Student: An aspartate sits on a loop of this target, just before a helix bearing a tyrosine and a glutamate. The protein is the sulfurtransferase complex subunit TusB from Methylococcales, and the binder is a nanobody.

Target: MDKRTPIMLHTFDHLPLGRTELAHTQNGDTIVLTASAIDAIKATNPDHNLITNLFQRFNLCVLYRDIEAKGVEISEIFSGVTVLDDYEFSICQEDNNCIRSWN

Starting nanobody: QVQLVESGGGLVQAGDSLRLSCAASGRTSSIFPMAWFRQAPGKEREFVAAISVRVGSTYYADSVRGRFTISKDNAKNTVNLRMNSLKSEDTAIYYCAASERVLVPWPQLGEYADYWGQGTQVTVSS

Computed backbone of the complex, before any changes:
């Protein structure tokens, strides 16, 4: 288990991320996409390069509750983005499972 | 605690389709992702496809995207891999893997897998 710098969870309501926002991240961090950022990860969005580049660095997630509220099916989300239900997200927020101790 | 059993392998010709299944038993409520890996003779084991078993989100290696489909059977604790348009380079032992971690970088799931099946051979003749 890697005990280095804590792995962080970040929430963003937009894509693409700016240079300053990315500077506050580390490889392996979790990124939760909300609000208008969900539209950017739909398979119908032609700008797939943003998601591909981020997937190589980050654990990309969206909450099932958030996509359901927008009327978006799981099959409409770009492959590789993890869709979490409320239970899974609560586990991710605990220090020893996902968020601060990505080890 | 969790046992994974693969089935459905065999010998097929290039262009054929094949369906693999992975049945999970035991304490399956602790499993979050399941995945398929494969290993050809003399090569390192490589990621093929993964699925979140609770929600069903999926990820595929580039080499199989568009040809392979991973799915889950909601009633049976089973994950399936439908392999279409098979090529000789798909010849390998296919392994099912599972993890108790909710978030795993999908290509690196093999490093975080807690459980592995024994594998099923797929051979694609030309």
């Amino acid at each position: 288990m890697d005990k280095r710098t804590p792995i962080m969870l970040h929430t963003f309501d937009h894509l693409p991320l700016g240079r300053t926002e990315l500077a506050h991240t580390q490889n392996g961090d979790t990124i939760v996409l909300t609000a208008s950022a969900i539209d950017a990860i739909k398979a119908t969005n032609p700008d797939h390069n943003l998601i591909t580049n981020l997937f190589q660095r980050f654990n990309l997630c969206v909450l099932y509750r958030d996509i359901e509220a927008k009327g978006v099916e799981i099959s409409e989300i770009f492959s590789g983005v993890t869709v979490l239900d409320d239970y899974e997200f609560s586990i991710c927020q605990e220090d020893n499972n996902c968020i601060r101790s990505w080890n | 605690q969790v046992q994974l059993v693969e089935s459905g392998g065999g010998l097929v010709q290039a262009g054929d389709s094949l369906r693999l299944s992975c049945a999970a038993s035991g304490r399956t409520s602790s499993i979050f992702p399941m995945a398929w890996f494969r290993q050809a003779p003399g090569k390192e084991r490589e990621f093929v496809a993964a699925i979140s078993v609770r929600v069903g989100s999926t990820y595929y290696a580039d080499s199989v995207r568009g040809r392979f489909t991973i799915s889950k059977d909601n009633a049976k604790n089973t994950v399936n891999l439908r392999m279409n348009s098979l090529k000789s380079e798909d010849t390998a032992i296919y392994y099912c893997a599972a993890s108790e971690r909710v978030l795993v970088p999908w290509p690196q799931l093999g490093e975080y897998a807690d459980y592995w099946g024994q594998g099923t051979q797929v051979t694609v003749s030309s």

How should I read the results?

Tutor: All structures and outcomes are computed, so any verdict on binding is a prediction untested by experiment. Numbering runs sequentially along each chain, without an antibody scheme. Every swap is in the binder, and each variant is compared with the current lead, initially the starting design.

Student: Take Y59H. This CDR2 tyrosine rests on the target's Phe55 and Gly80.

Tutor: The score is about level, so the lead stays. Histidine keeps Gly80, leaves Phe55 and hydrogen-bonds to the target's Thr82, while the binder's Trp106 loses its bond to that threonine. The changes may cancel.

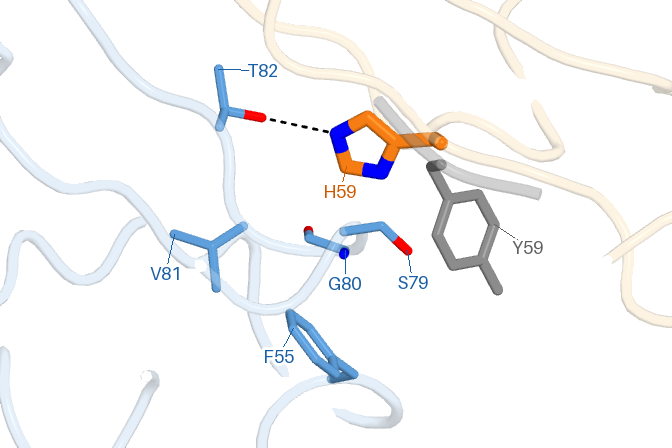
Y59H near Phe55, Gly80 and Thr82, with the old side chain gray, the new one orange and target residues blue. Only one of the repeated predictions is pictured each time, with dashes for its possible hydrogen bonds; the discussion ignores those that don't recur across predictions.

Student: What about F32H, in CDR1? The phenylalanine lies against the target's Tyr87, Glu88 and Ile91.

Tutor: That variant is inferior by the score. Histidine only grazes Tyr87 and Glu88 and loses Ile91. A smaller, more polar ring probably covers this helix face less well.

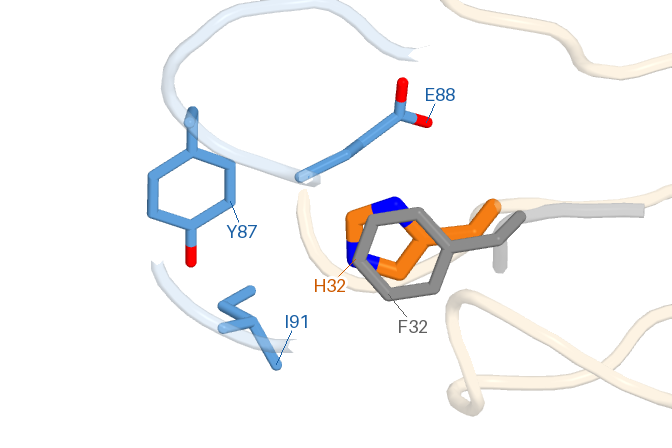
F32H with the target's Tyr87, Glu88 and Ile91.

Student: And R54H? The CDR2 arginine forms a salt bridge with the target's Asp85 and leans on Tyr87 and Glu88.

Tutor: The modelled interface deteriorates sharply, and no reliable pose emerges. Histidine is shorter and mostly neutral, so it likely cannot replace that salt bridge.

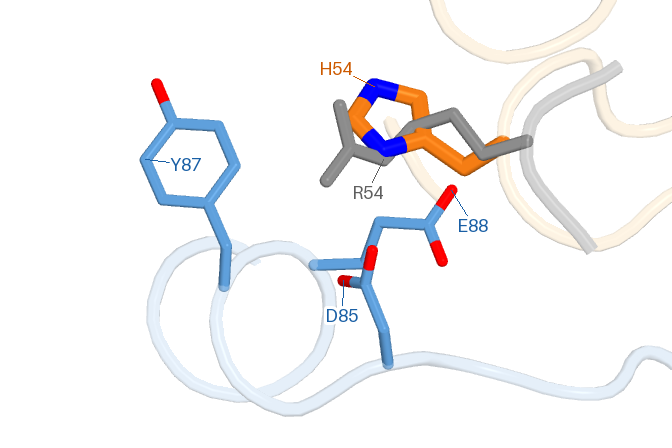
R54H beside the target's Asp85, Tyr87 and Glu88.

Student: In CDR3, Val102 touches the target's Glu88, Ile91 and Cys92. What does V102P do?

Tutor: It scores about the same and is not kept. Proline touches the same residues, suggesting that either compact, nonpolar side chain fits.

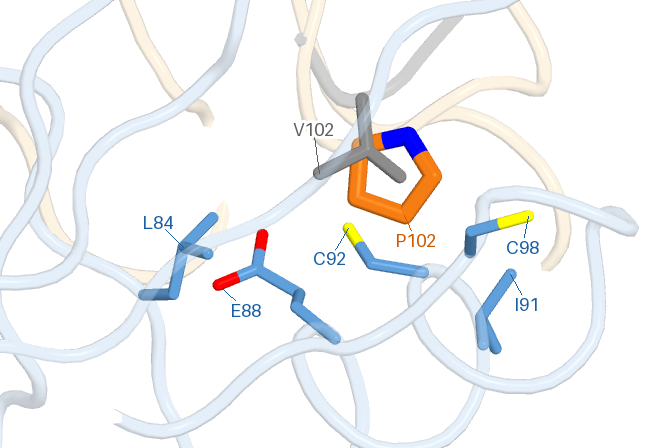
V102P near the target's Glu88, Ile91 and Cys92.

Student: G110R changes a CDR3 glycine with no stable target contact.

Tutor: The score hardly moves, and the lead stands. Arginine finds no lasting partner either. The binder's Ser57 and Trp106 lose hydrogen bonds to the target's Val83 backbone and Thr82 respectively, at no evident cost.

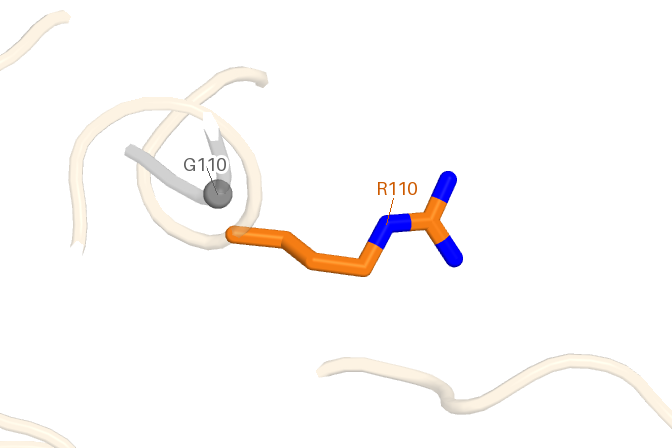
G110R, with no target residue close enough to draw.

Student: Suppose F32L comes with S52K. Phe32 covers the helix, while CDR2's Ser52 just brushes the target's Val83 and Glu88.

Tutor: The pair is far inferior by the score, with no trustworthy pose. Leucine may cover too little, or lysine may crowd the interface, but their effects cannot be separated.

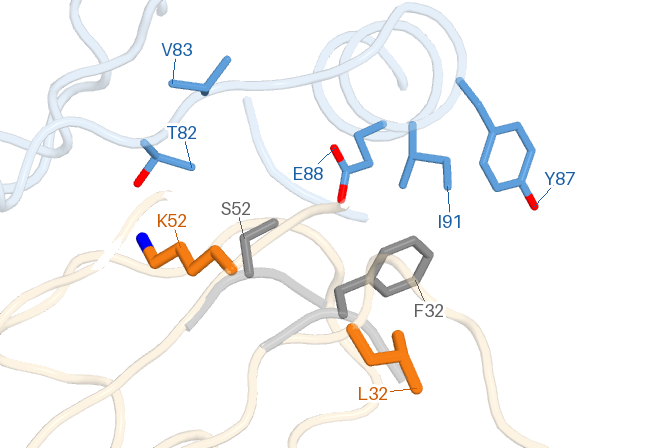
F32L and S52K laid onto the earlier design's pose, near the target's Val83, Tyr87, Glu88 and Ile91.

Student: How about P105R with Y112K, both in CDR3? Pro105 rests on the target's Asn59, and Tyr112 has no steady contact.

Tutor: The modelled interface improves, making this the current lead. Arg105 hydrogen-bonds to the target backbone at Phe55, Gln56 and Phe58, although the binder's Trp106 loses its Thr82 bond. Arginine can donate to several carbonyls at a helix end, which plausibly helps. Lys112 makes no steady contact, but neither swap is tested alone.

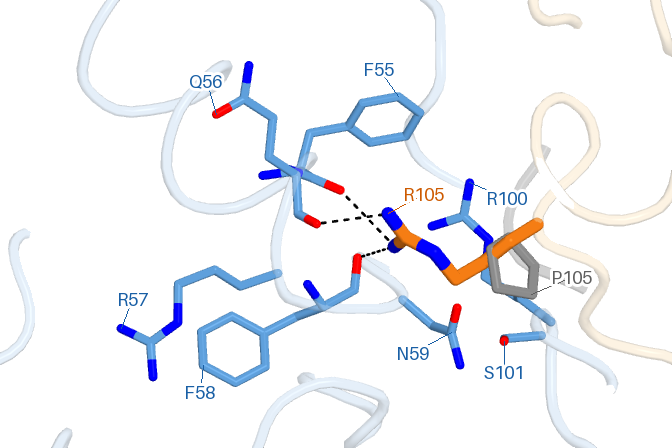
P105R near the target's Phe55, Gln56, Phe58 and Asn59.

Student: On that lead, CDR3's Leu103 packs against the target's Thr30, Asn59, Cys61, Thr82 and Cys92. What follows from L103D?

Tutor: A large drop in the score. Aspartate hydrogen-bonds to the target's Thr30 and Asn96, and through its backbone to Asn59, but leaves Cys61 and Thr82. The binder's Tyr59 and Arg105 also lose contacts. Burying a charge probably costs more than the new bonds repay.

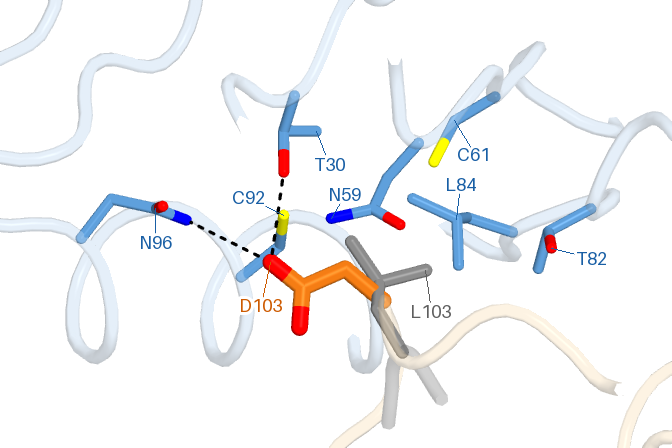
L103D among the target's Thr30, Asn59, Cys61, Thr82, Cys92 and Asn96.

Student: F32G removes the ring lying on the target's Tyr87, Glu88 and Ile91.

Tutor: The modelled interface deteriorates greatly, leaving no dependable pose. As with histidine, reduced nonpolar coverage is the likely cause, and glycine may also loosen the loop.

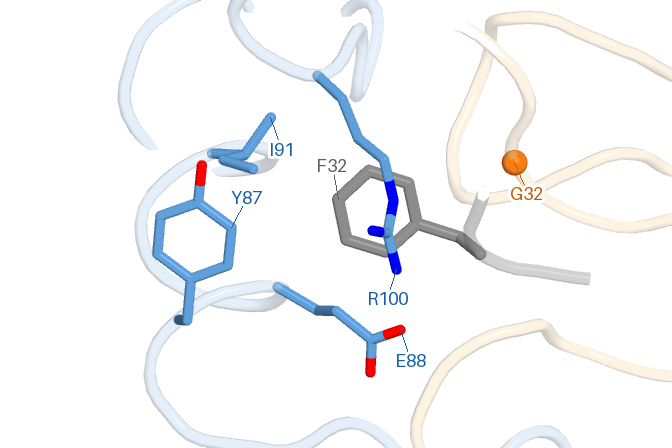
F32G facing the target's Tyr87, Glu88 and Ile91.

Student: What if V55F accompanies L103D? CDR2's Val55 touches the target's Ile74, Val83 and Asp85, and Leu103 has the packing just described.

Tutor: This variant is far inferior by the score and cannot be placed confidently. L103D is damaging alone, so the pair says little about V55F.

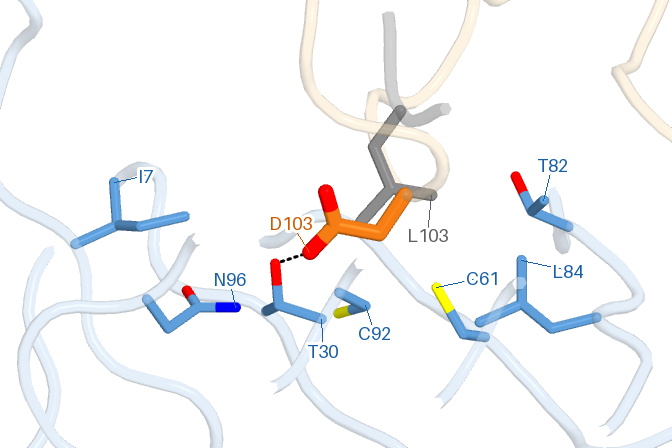
L103D near the target's Thr30, Cys61, Thr82 and Cys92.

Student: Does Y59H behave differently on the current lead? The tyrosine still touches the target's Phe55 and Gly80.

Tutor: It is again roughly even, and is set aside. Histidine keeps only Gly80, and the binder's Arg105 loses its bonds to the Phe55 and Phe58 backbone. The contacts don't explain why the score holds.

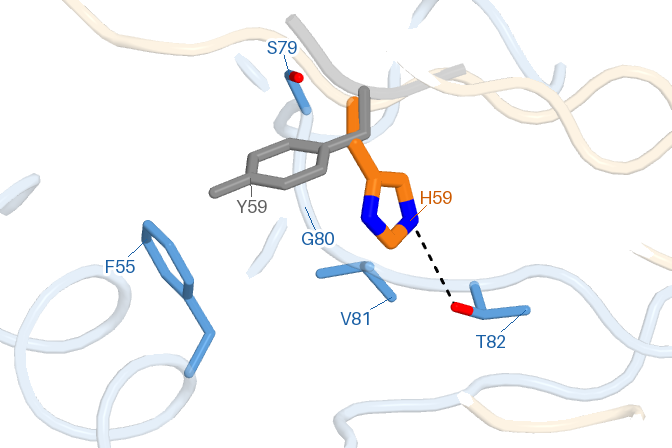
Y59H near the target's Phe55, Gly80 and Thr82.

Student: Consider R105Y with L109S. Arg105 bonds to the target backbone at Phe55, Gln56 and Phe58, while CDR3's Leu109 has no steady contact.

Tutor: The modelled interface is about as good, so the lead remains. Tyr105 keeps a bond to the Phe55 backbone, Ser109 stays unengaged, and the binder's Tyr59 leaves Phe55. A long donor may suffice at 105 without a charge.

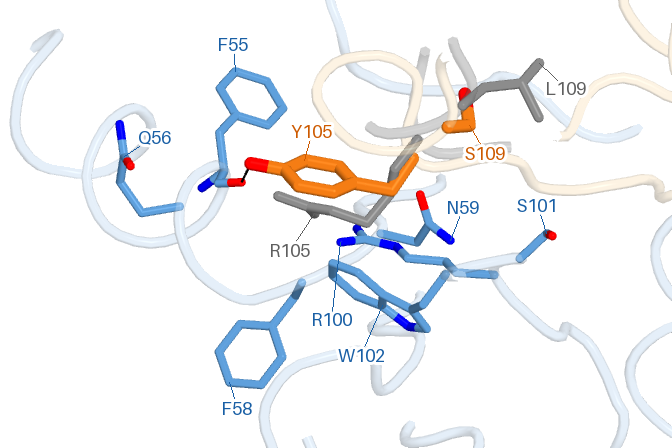
The R105Y and L109S variant, with the target's Phe55, Gln56, Phe58 and Asn59.

Student: And V55F alone, replacing the valine against the target's Ile74, Val83 and Asp85?

Tutor: By the score it is far inferior, and the pose becomes uncertain. The ring is probably too bulky for the space valine occupies.

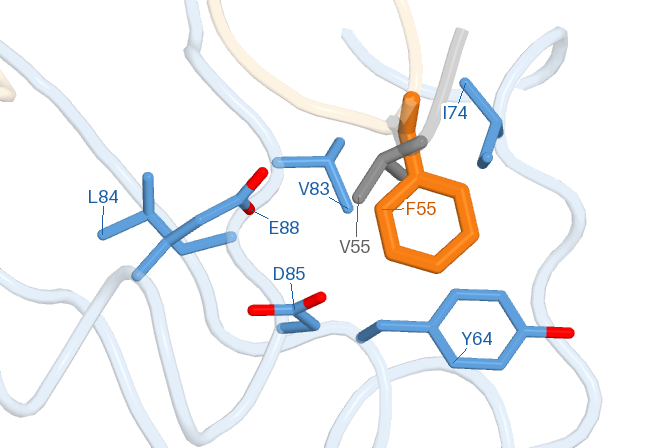
V55F near the target's Tyr64, Ile74, Val83 and Asp85.

Student: R54L puts leucine where arginine pairs with the target's Asp85 and touches Tyr87 and Glu88.

Tutor: The modelled interface deteriorates severely, with no credible pose. Leucine cannot form a salt bridge, so both it and histidine suggest that this acidic patch needs a long, positive partner.

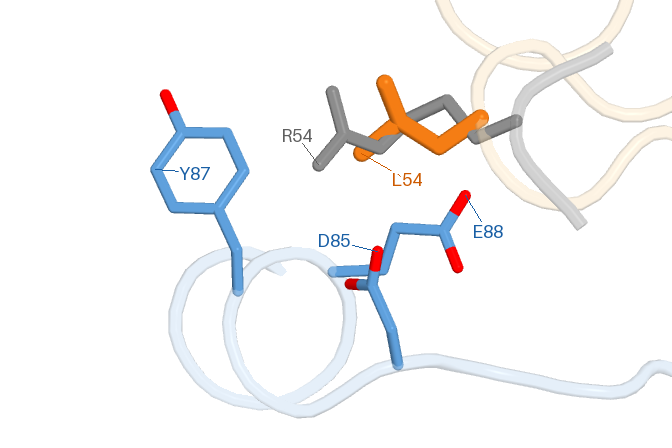
R54L beside the target's Asp85, Tyr87 and Glu88.

Student: What of R101L with R105Q? CDR3's Arg101 has no steady contact, while Arg105 holds the target backbone around Phe55.

Tutor: Together they are inferior by the score. Gln105 merely rests on the target's Asn59, which the binder's Leu103 no longer touches, and Leu101 makes no steady contact. Glutamine may be too short to reach the carbonyls, though R101L could contribute.

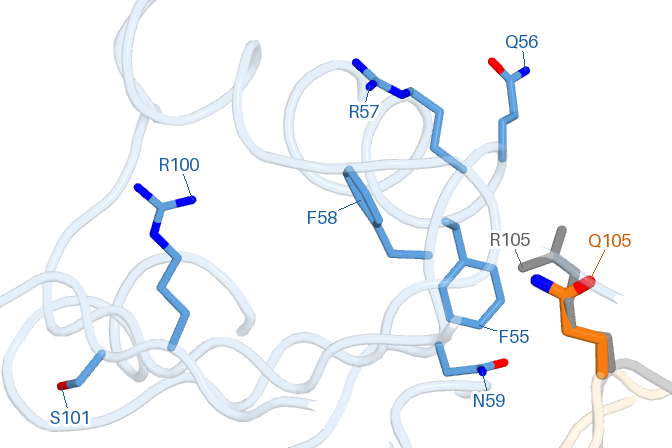
R105Q near the target's Phe55, Gln56, Phe58 and Asn59.

Student: R54K with L103F changes both the partner of the target's Asp85 and the leucine between its Thr30, Thr82 and Cys92.

Tutor: The score falls steeply, and no convincing pose remains. Lysine keeps the charge but lacks arginine's flat, forked tip, and phenylalanine may be too large. Either could be responsible.

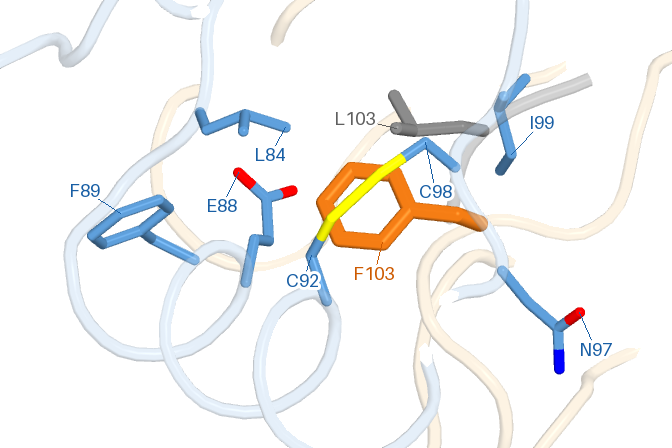
L103F near the target's Leu84, Glu88, Phe89 and Cys92.

Student: A113I enlarges a CDR3 alanine with no steady target contact.

Tutor: This variant is superior by the score and becomes the current lead. Ile113 has no steady contact either, but the pose shifts. The binder's Val55 trades the target's Ile74 for Tyr64, its Ser57 picks up Ile74, and its Tyr59 moves from Phe55 and Gly80 to Thr82. Isoleucine may reshape CDR3, though the contacts don't establish why that helps.

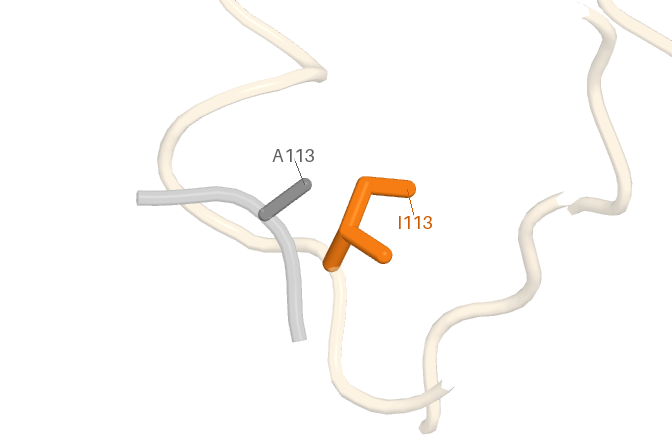
A113I, with no target residue within drawing range.

Student: And P33Y? That CDR1 proline also lacks a steady contact.

Tutor: The modelled interface improves, and the swap is kept. Tyrosine lightly touches the target's Thr82, Val83 and Leu84. The binder's Trp106 regains its Thr82 bond but loses one to the Ser79 backbone, while its Leu103 leaves Thr82 and its Pro107 leaves Phe55. With such faint direct contact, the benefit may come from repositioning the loops.

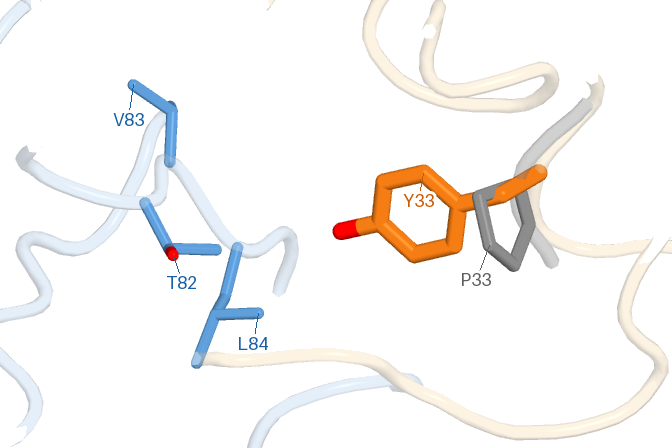
P33Y near the target's Thr82, Val83 and Leu84.

Student: Which design comes out best overall?

Tutor: That last one, carrying P33Y, P105R, Y112K and A113I. It is far superior to the start by the score, with a confidently predicted interface.

Final nanobody: QVQLVESGGGLVQAGDSLRLSCAASGRTSSIFYMAWFRQAPGKEREFVAAISVRVGSTYYADSVRGRFTISKDNAKNTVNLRMNSLKSEDTAIYYCAASERVLVRWPQLGEKIDYWGQGTQVTVSS

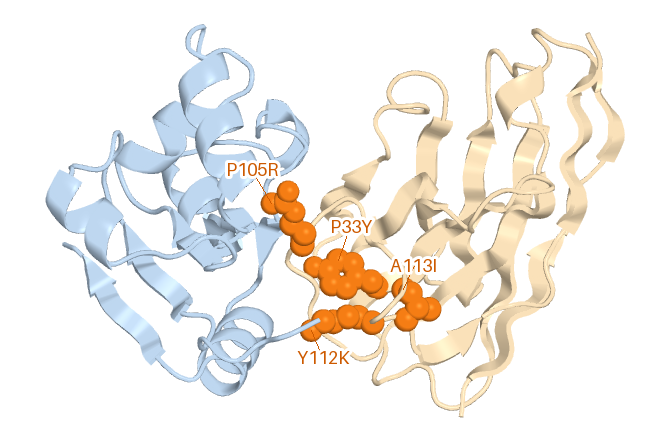
The final complex, with the target pale blue, the binder pale orange and the changed side chains as orange spheres.

Student: So what does this target want from a binder?

Tutor: The predictions favor arginine at binder position 54 against the target's Asp85, phenylalanine at 32 over Tyr87, Glu88 and Ile91, and a small nonpolar residue at 55 against Val83. Valine or proline suits binder position 102, and a long hydrogen-bond donor, such as arginine, suits 105 at the backbone around the target's Phe55. In the final model, the binder's Tyr59, Val104 and Trp106 also gather around the target's Thr82. Isoleucine at binder position 113 and tyrosine at 33 seem to help largely indirectly.

The predictions argue against losing the charge at binder position 54, shrinking 32, putting a bulky ring at 55, or placing aspartate at 103, even though that leucine is not among the final model's main contacts.